# Substitutions at the interface of a nanobody with shikimate kinase

A phenylalanine on one helix of the target, shikimate kinase from an Acidobacteriota bacterium, marked a site in which nonpolar patches lay among charged side chains and loop backbone. The binder was a 116-residue nanobody.

Target sequence: MTTTKLYLVGFMAAGKSTLAHALASTLRWNAVDTDALVEERQGASIAEIFATHGEAAFRAAERTALEELAPRQQLVVATGGGLYVDPENRALIDRDGVAIWLDVSLKRIIERLPRDGRRPLAADRVGLERLYEARKSAYRQAHLRLDADAAGPDELVERVHEWLGRQPQTK

Starting nanobody: EVQLVESGGGQVETGGSLRLSCQASGSFFSTYDNAWFRQRPGKEREFVATIKPIDGSTTYGSSVKGRFTISRDNAKSTVYLQMNSLKPEDTAVYYCYALFEELQSWGQGTQVTVSS

Predicted structure:
């Protein structure tokens, strides 16, 4: 198998960074988080970039970070939740490595969030559900889906290793 | 869409302290990046502080680092800016900001005036 780069895609709070570190450890590779890389290169938080320069500037910085990773090898990349939604970013990822969707149900994602004071209103939950479903269509285009509702990082790591071992050599 | 309302602004002497509050309404407050910006007289709006969701990590503008503290109370859906050791150059309109994915919200602003 000649795969040298894995990209973890999925909704926010799905556990991509945790899984990226676990996978990189077992592969003896490095883990990189695209949101962290953008912040490092820009010298600013994502919120500061959005507020000062707008979404288009953030998406451009995100694309640049993705392109910076292209010559690097032996990486597990945790991607920001919106990165794989852009078809050009998907094309770059698909050419450069393997995309793995960390599929966590919205119910489990909500359970992972810090508790707000009162229970969310029904309208608030509907809005989050719409965003989740809208992004899911992009994540489905990943090469591998990991159903992670009940599985911990160790089990997910084993599933990835098994899948990689089954793949024929690619060009 | 989240609505943001700032409060706690006012007039204070040099060396004094103020605590700004930003009350948020709407979806899942704990998922938002929150920030404070300010606009000094005759200047462009500038970054003051940010706090990330989940892990609570913070970043500060260089002119306020060590004097200002951003914090968040998820139970009250409120972001705070504790401003200590205030200087006349801290006089500005302070704006609360929230980011959720691509969705941005700004508060109306609250005036802080630091007198000599």
């Amino acid at each position: 198998m000649t795969t040298t780069k894995l990209y973890l895609v999925g909704f926010m709070a799905a556990g991509k960074s945790t899984l990226a570190h676990a996978l990189a450890s077992t592969l003896r590779w490095n883990a990189v988080d695209t949101d962290a890389l953008v912040e490092e290169r820009q010298g600013a938080s994502i919120a500061e970039i959005f507020a000062t320069h707008g979404e288009a500037a953030f998406r451009a910085a995100e694309r640049t970070a993705l392109e910076e990773l292209a010559p690097r090898q032996q990486l597990v990349v945790a991607t920001g939740g919106g990165l794989y939604v852009d078809p050009e970013n998907r094309a770059l990822i698909d050419r450069d490595g393997v995309a793995i969707w960390l599929d966590v149900s919205l119910k489990r994602i909500i359970e992972r969030l810090p508790r707000d004071g009162r229970r969310p209103l029904a309208a608030d939950r509907v809005g989050l559900e719409r965003l989740y479903e809208a992004r899911k269509s992009a994540y489905r285009q990943a090469h591998l889906r990991l159903d992670a509702d009940a599985a911990g990082p160790d089990e997910l790591v084993e599933r990835v290793h098994e899948w990689l071992g089954r793949q024929p050599q690619t060009k | 869409e989240v609505q943001l309302v700032e409060s706690g602004g006012g007039q204070v002497e040099t060396g004094g302290s103020l605590r700004l509050s930003c009350q948020a309404s709407g979806s899942f407050f704990s998922t938002y990046d929150n920030a404070w910006f300010r606009q000094r007289p005759g200047k462009e709006r500038e970054f003051v502080a940010t706090i990330k969701p989940i892990d609570g990590s913070t970043t500060y503008g260089s002119s306020v680092k060590g004097r200002f503290t951003i914090s968040r109370d998820n139970a009250k859906s409120t972001v705070y800016l504790q401003m200590n050791s205030l200087k006349p150059e801290d006089t500005a309109v302070y704006y609360c900001y929230a980011l959720f994915e691509e969705l941005q919200s700004w508060g109306q602003g609250t005036q802080v005036t630091v007198s000599s």

All structures described here, and every gain, loss or lack of change in binding, were computed rather than measured. Each trial modified the template, meaning the best design up to that point. Residues are numbered sequentially along each chain, not by an antibody scheme.

## 1. I54S

Introduced into CDR2, I54S left the predicted affinity about the same. The isoleucine had only grazed target L113, and serine found no stable partner, suggesting that this position contributed little. The starting design remained the template.

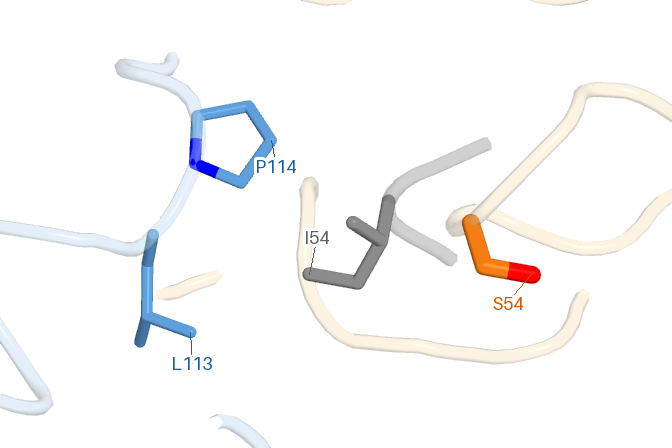
I54S near target L113 and P114, with the old side chain gray, the new one orange and target residues blue. In every panel, a dashed line is a polar contact in that particular model; only those that persist from model to model count as bonds in the text.

## 2. Y97E

The substitution Y97E was made in CDR3, and the computed outcome was a steep decline in binding. The tyrosine had rested against target A47 and A51 and hydrogen-bonded to the latter's backbone. The variant could not be placed reliably, but a carboxylate would plausibly suit these alanines poorly.

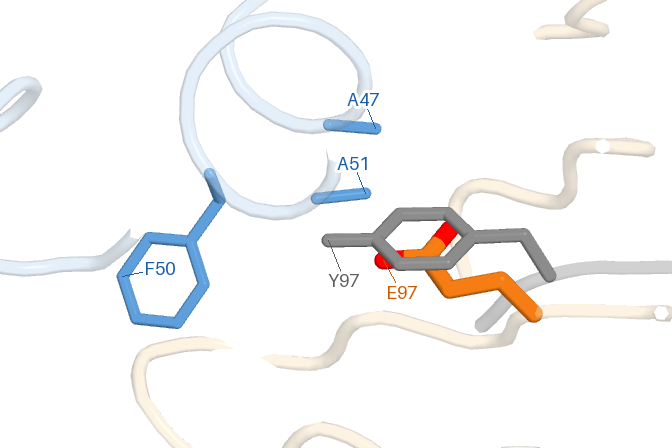
Y97E with target A47, F50 and A51.

## 3. F28L

Modelled binding strength for the F28L variant seemed level with the template's. This CDR1 phenylalanine had contacted target I110, P120, R125 and L128, whereas leucine met L113 and L128. A smaller hydrophobic side chain apparently sufficed, although it was not adopted.

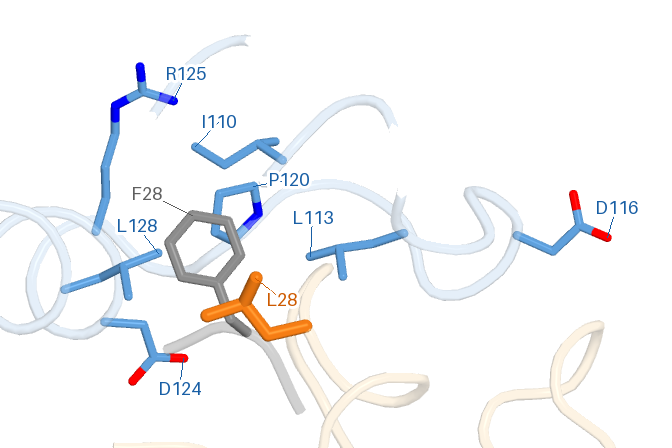
F28L among target I110, L113, P120, R125 and L128.

## 4. G26N/T31N/D33E

G26N/T31N/D33E, all in CDR1, yielded a binder predicted to grip the target more firmly. Where glycine had scarcely reached target D124, N26 lay against it and formed a hydrogen bond. N31 kept the threonine's contact with target L113 but lost M12. The longer E33 hydrogen-bonded to target S45 and the backbone of A47, which aspartate had only brushed, despite approaching the like charge of target E39.

The added hydrogen bonds may explain the gain, but no substitution was tested alone. All three entered the template.

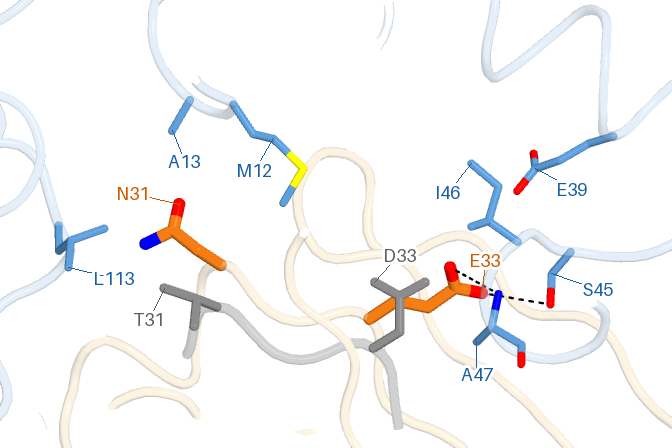
D33E and T31N with target M12, E39, S45, A47 and L113.

## 5. F100L

Placed in CDR3, F100L improved the predicted affinity and was carried forward. The ring had touched target F11, M12 and L128, of which leucine kept only M12 in this model. Elsewhere, binder N26 and S27 gained hydrogen bonds to target D124. The local contacts did not explain the improvement, although the smaller residue may have let CDR1 settle more favorably.

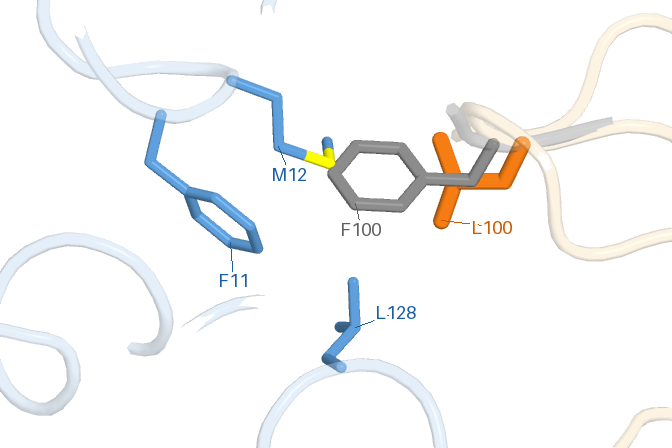
F100L beside target F11, M12 and L128.

## 6. F28Y

The binder received F28Y, with essentially no change in computed binding. Tyrosine preserved the contacts with target I110, L113 and D124 and exchanged R125 for R115. Its hydroxyl formed no hydrogen bond with the target, and the template kept phenylalanine.

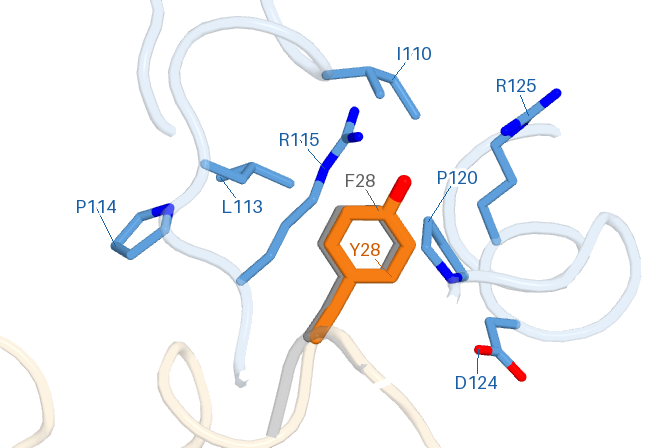
F28Y among target I110, L113, R115, D124 and R125.

## 7. S30D/N31D/L103G

Predicted binding for S30D/N31D/L103G was far weaker than for the template. D30 turned a marginal contact with target R115 into a salt bridge. However, D31 lost the asparagine's close fit against target L113 and P114 and its hydrogen bond to the P114 backbone, while G103 in CDR3 lost contact with target G127.

Aspartate's side chain cannot donate a hydrogen bond to a carbonyl, and glycine can loosen a loop, but their separate costs remained unknown.

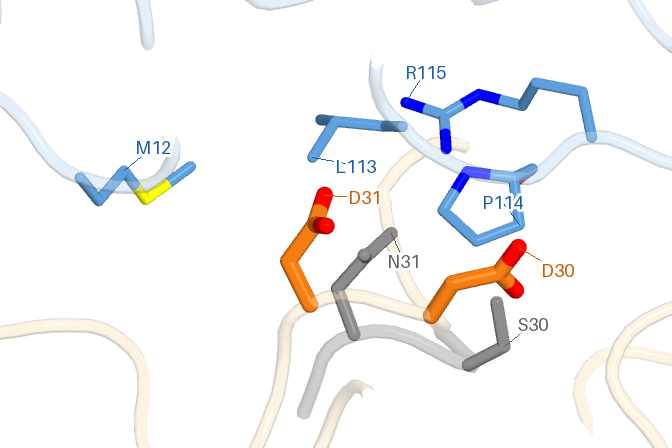
N31D and S30D with target M12, L113, P114 and R115.

## 8. E102L

E102L produced a binder expected to hold the target much less firmly. This CDR3 glutamate had formed salt bridges with target R59 and R135. Leucine still lay against target F50 and L131 and removed a like-charge approach to E55, but the lost salt bridges probably outweighed that relief.

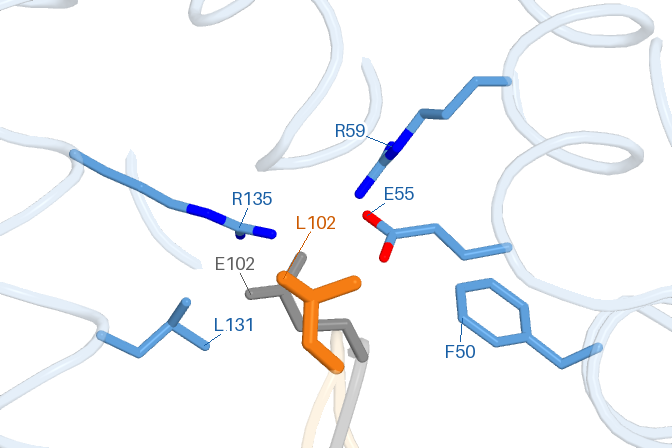
E102L among target F50, E55, R59, L131 and R135.

## 9. S27T

Introduced into CDR1, S27T compromised the predicted affinity. Serine had sat against target P120, made a backbone-to-backbone hydrogen bond with D116, and bonded to D124 through both backbone and side chain. Threonine touched target R118, R119 and P120 without any of those bonds, perhaps because its extra methyl group displaced the loop.

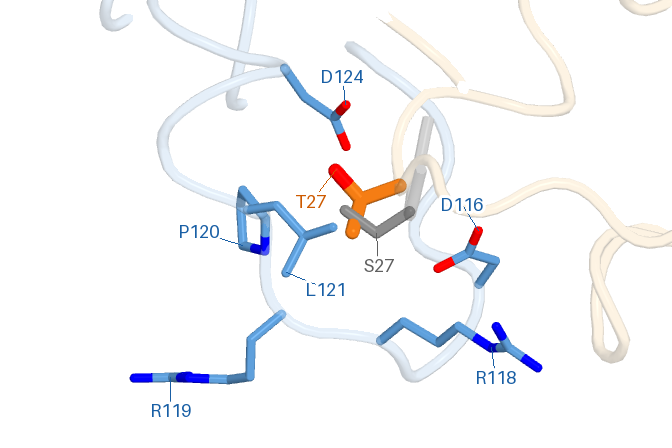
S27T near target D116, R118, R119, P120 and D124.

## 10. S27D

The same position received S27D, and computed binding declined. Aspartate contacted target L121 but lost the serine's hydrogen bonds and brought a negative charge close to target D116, a likely additional penalty.

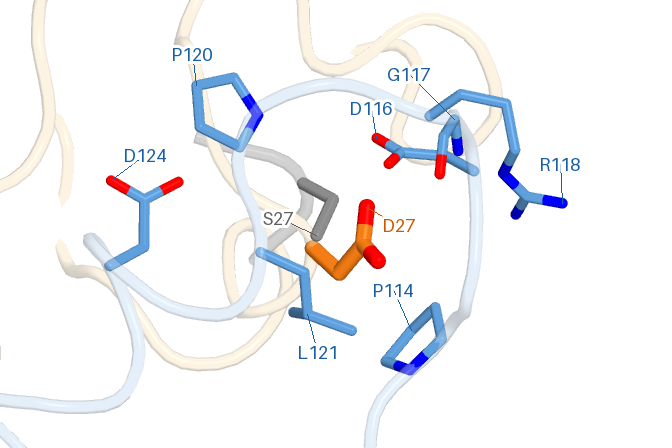
S27D near target D116, P120, L121 and D124.

## 11. S27N

Modelled binding strength for S27N seemed lower than for the template. Asparagine retained the backbone bond with target D116 and added one to the backbone of R118, but no longer engaged D124. All three replacements were larger than serine and lost the bonds to target D124, suggesting that this interaction needed a compact residue.

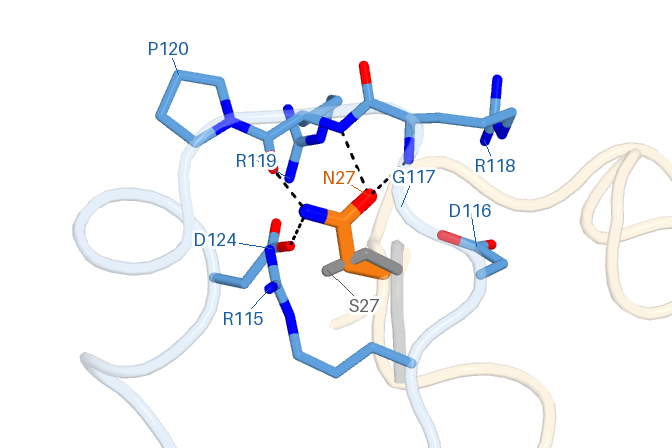
S27N near target D116, R118, P120 and D124.

## 12. F28T/Y97N/L103I

F28T/Y97N/L103I yielded a binder predicted to grip far less firmly. In the template, F28 had contacted target I110, L113, D124 and R125, Y97 had covered target A47 and A51, and L103 had met target G127. No trustworthy arrangement emerged for the variant. Removing two aromatic rings was a plausible cause, consistent with Y97E, but no single substitution could be blamed.

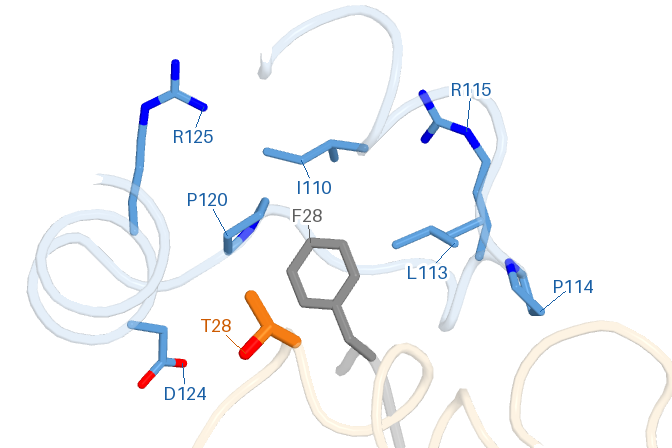
F28T with target I110, L113, D124 and R125.

## 13. Q104N

Placed in CDR3, Q104N roughly conserved the predicted affinity and was not retained. Both amides only skimmed target F50, so shortening the side chain presumably sacrificed little.

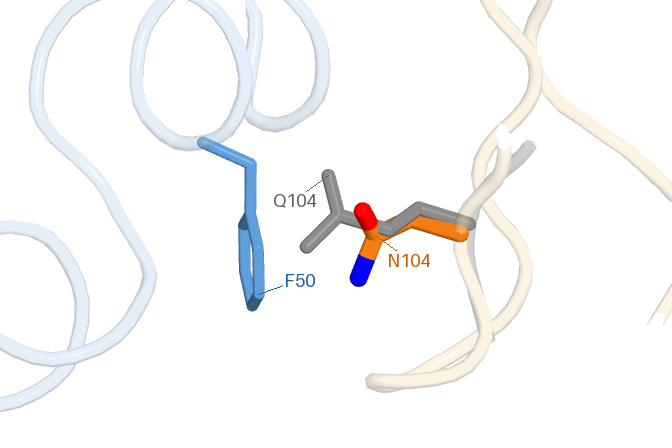
Q104N beside target F50.

## 14. N34V

The substitution N34V was made in CDR1, and computed binding improved. Neither residue touched the target consistently, so the contacts offered no explanation. Valine favors β-strands and might have steadied the base of the loop. This variant became the template.

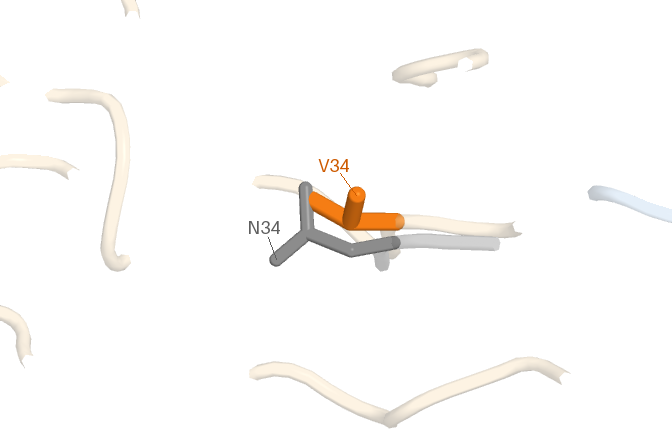
N34V, with no target residue close enough to be drawn.

## 15. F29R

Predicted binding strength for F29R fell far below the template's. Here the CDR1 phenylalanine had no persistent target contact, whereas arginine reached target L113. Meanwhile, binder N26 and S27 each lost a hydrogen bond to target D124, and S27 lost its backbone bond with target D116. F29 may therefore have supported the shape of the loop.

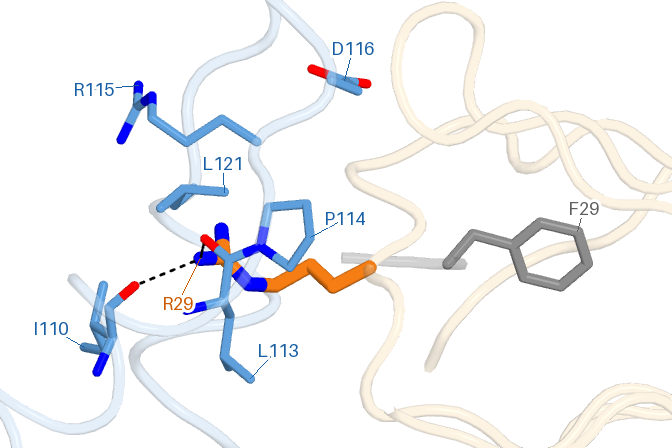
F29R near target I110, L113, D116 and L121.

## 16. S30R

S30R gave a binder expected to hold the target about as firmly as the template. Serine had hydrogen-bonded to the backbone of target P114, while arginine lay along P114 and R115 and bonded to the latter's backbone. One interaction apparently replaced the other, and serine was kept.

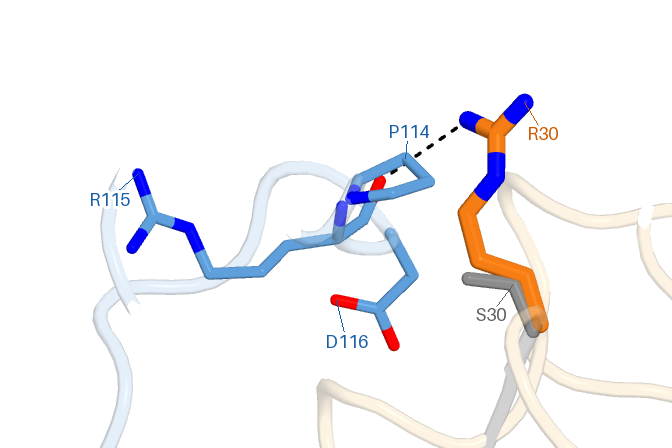
S30R beside target P114, R115 and D116.

## The resulting design and the preferences of the site

The best design carried G26N/T31N/D33E/N34V/F100L. It was predicted to bind far better than the starting nanobody, and its interface was modelled with confidence.

Final nanobody: EVQLVESGGGQVETGGSLRLSCQASNSFFSNYEVAWFRQRPGKEREFVATIKPIDGSTTYGSSVKGRFTISRDNAKSTVYLQMNSLKPEDTAVYYCYALLEELQSWGQGTQVTVSS

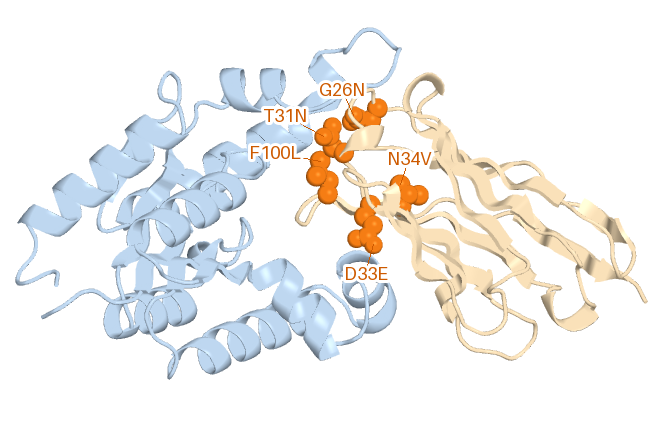
The whole final complex, with the target pale blue, the binder pale orange and side chains differing from the start as orange spheres.

In CDR1, the predictions favored a small hydrogen-bonding serine at position 27, facing target D116 and D124, and a sizeable hydrophobic or aromatic residue at 28, where phenylalanine, leucine and tyrosine were comparable. N26, N31 and E33 were favored as a group of hydrogen-bonding side chains. F29 and V34 were preferred despite lacking steady target contacts.

In CDR3, the models favored tyrosine at 97 against target A47 and A51, leucine over phenylalanine at 100 beside target M12, and an acidic residue at 102 between target R59 and R135. Binder L99, against target F50, and E101, paired with target R135, also belonged to the interface but were never varied.

Binder positions 30, 54 and 104 tolerated the single substitutions tried. The predictions argued against enlarging S27, placing arginine at 29 or glutamate at 97, exchanging the charge at 102 for leucine, and introducing either S30D/N31D/L103G or F28T/Y97N/L103I.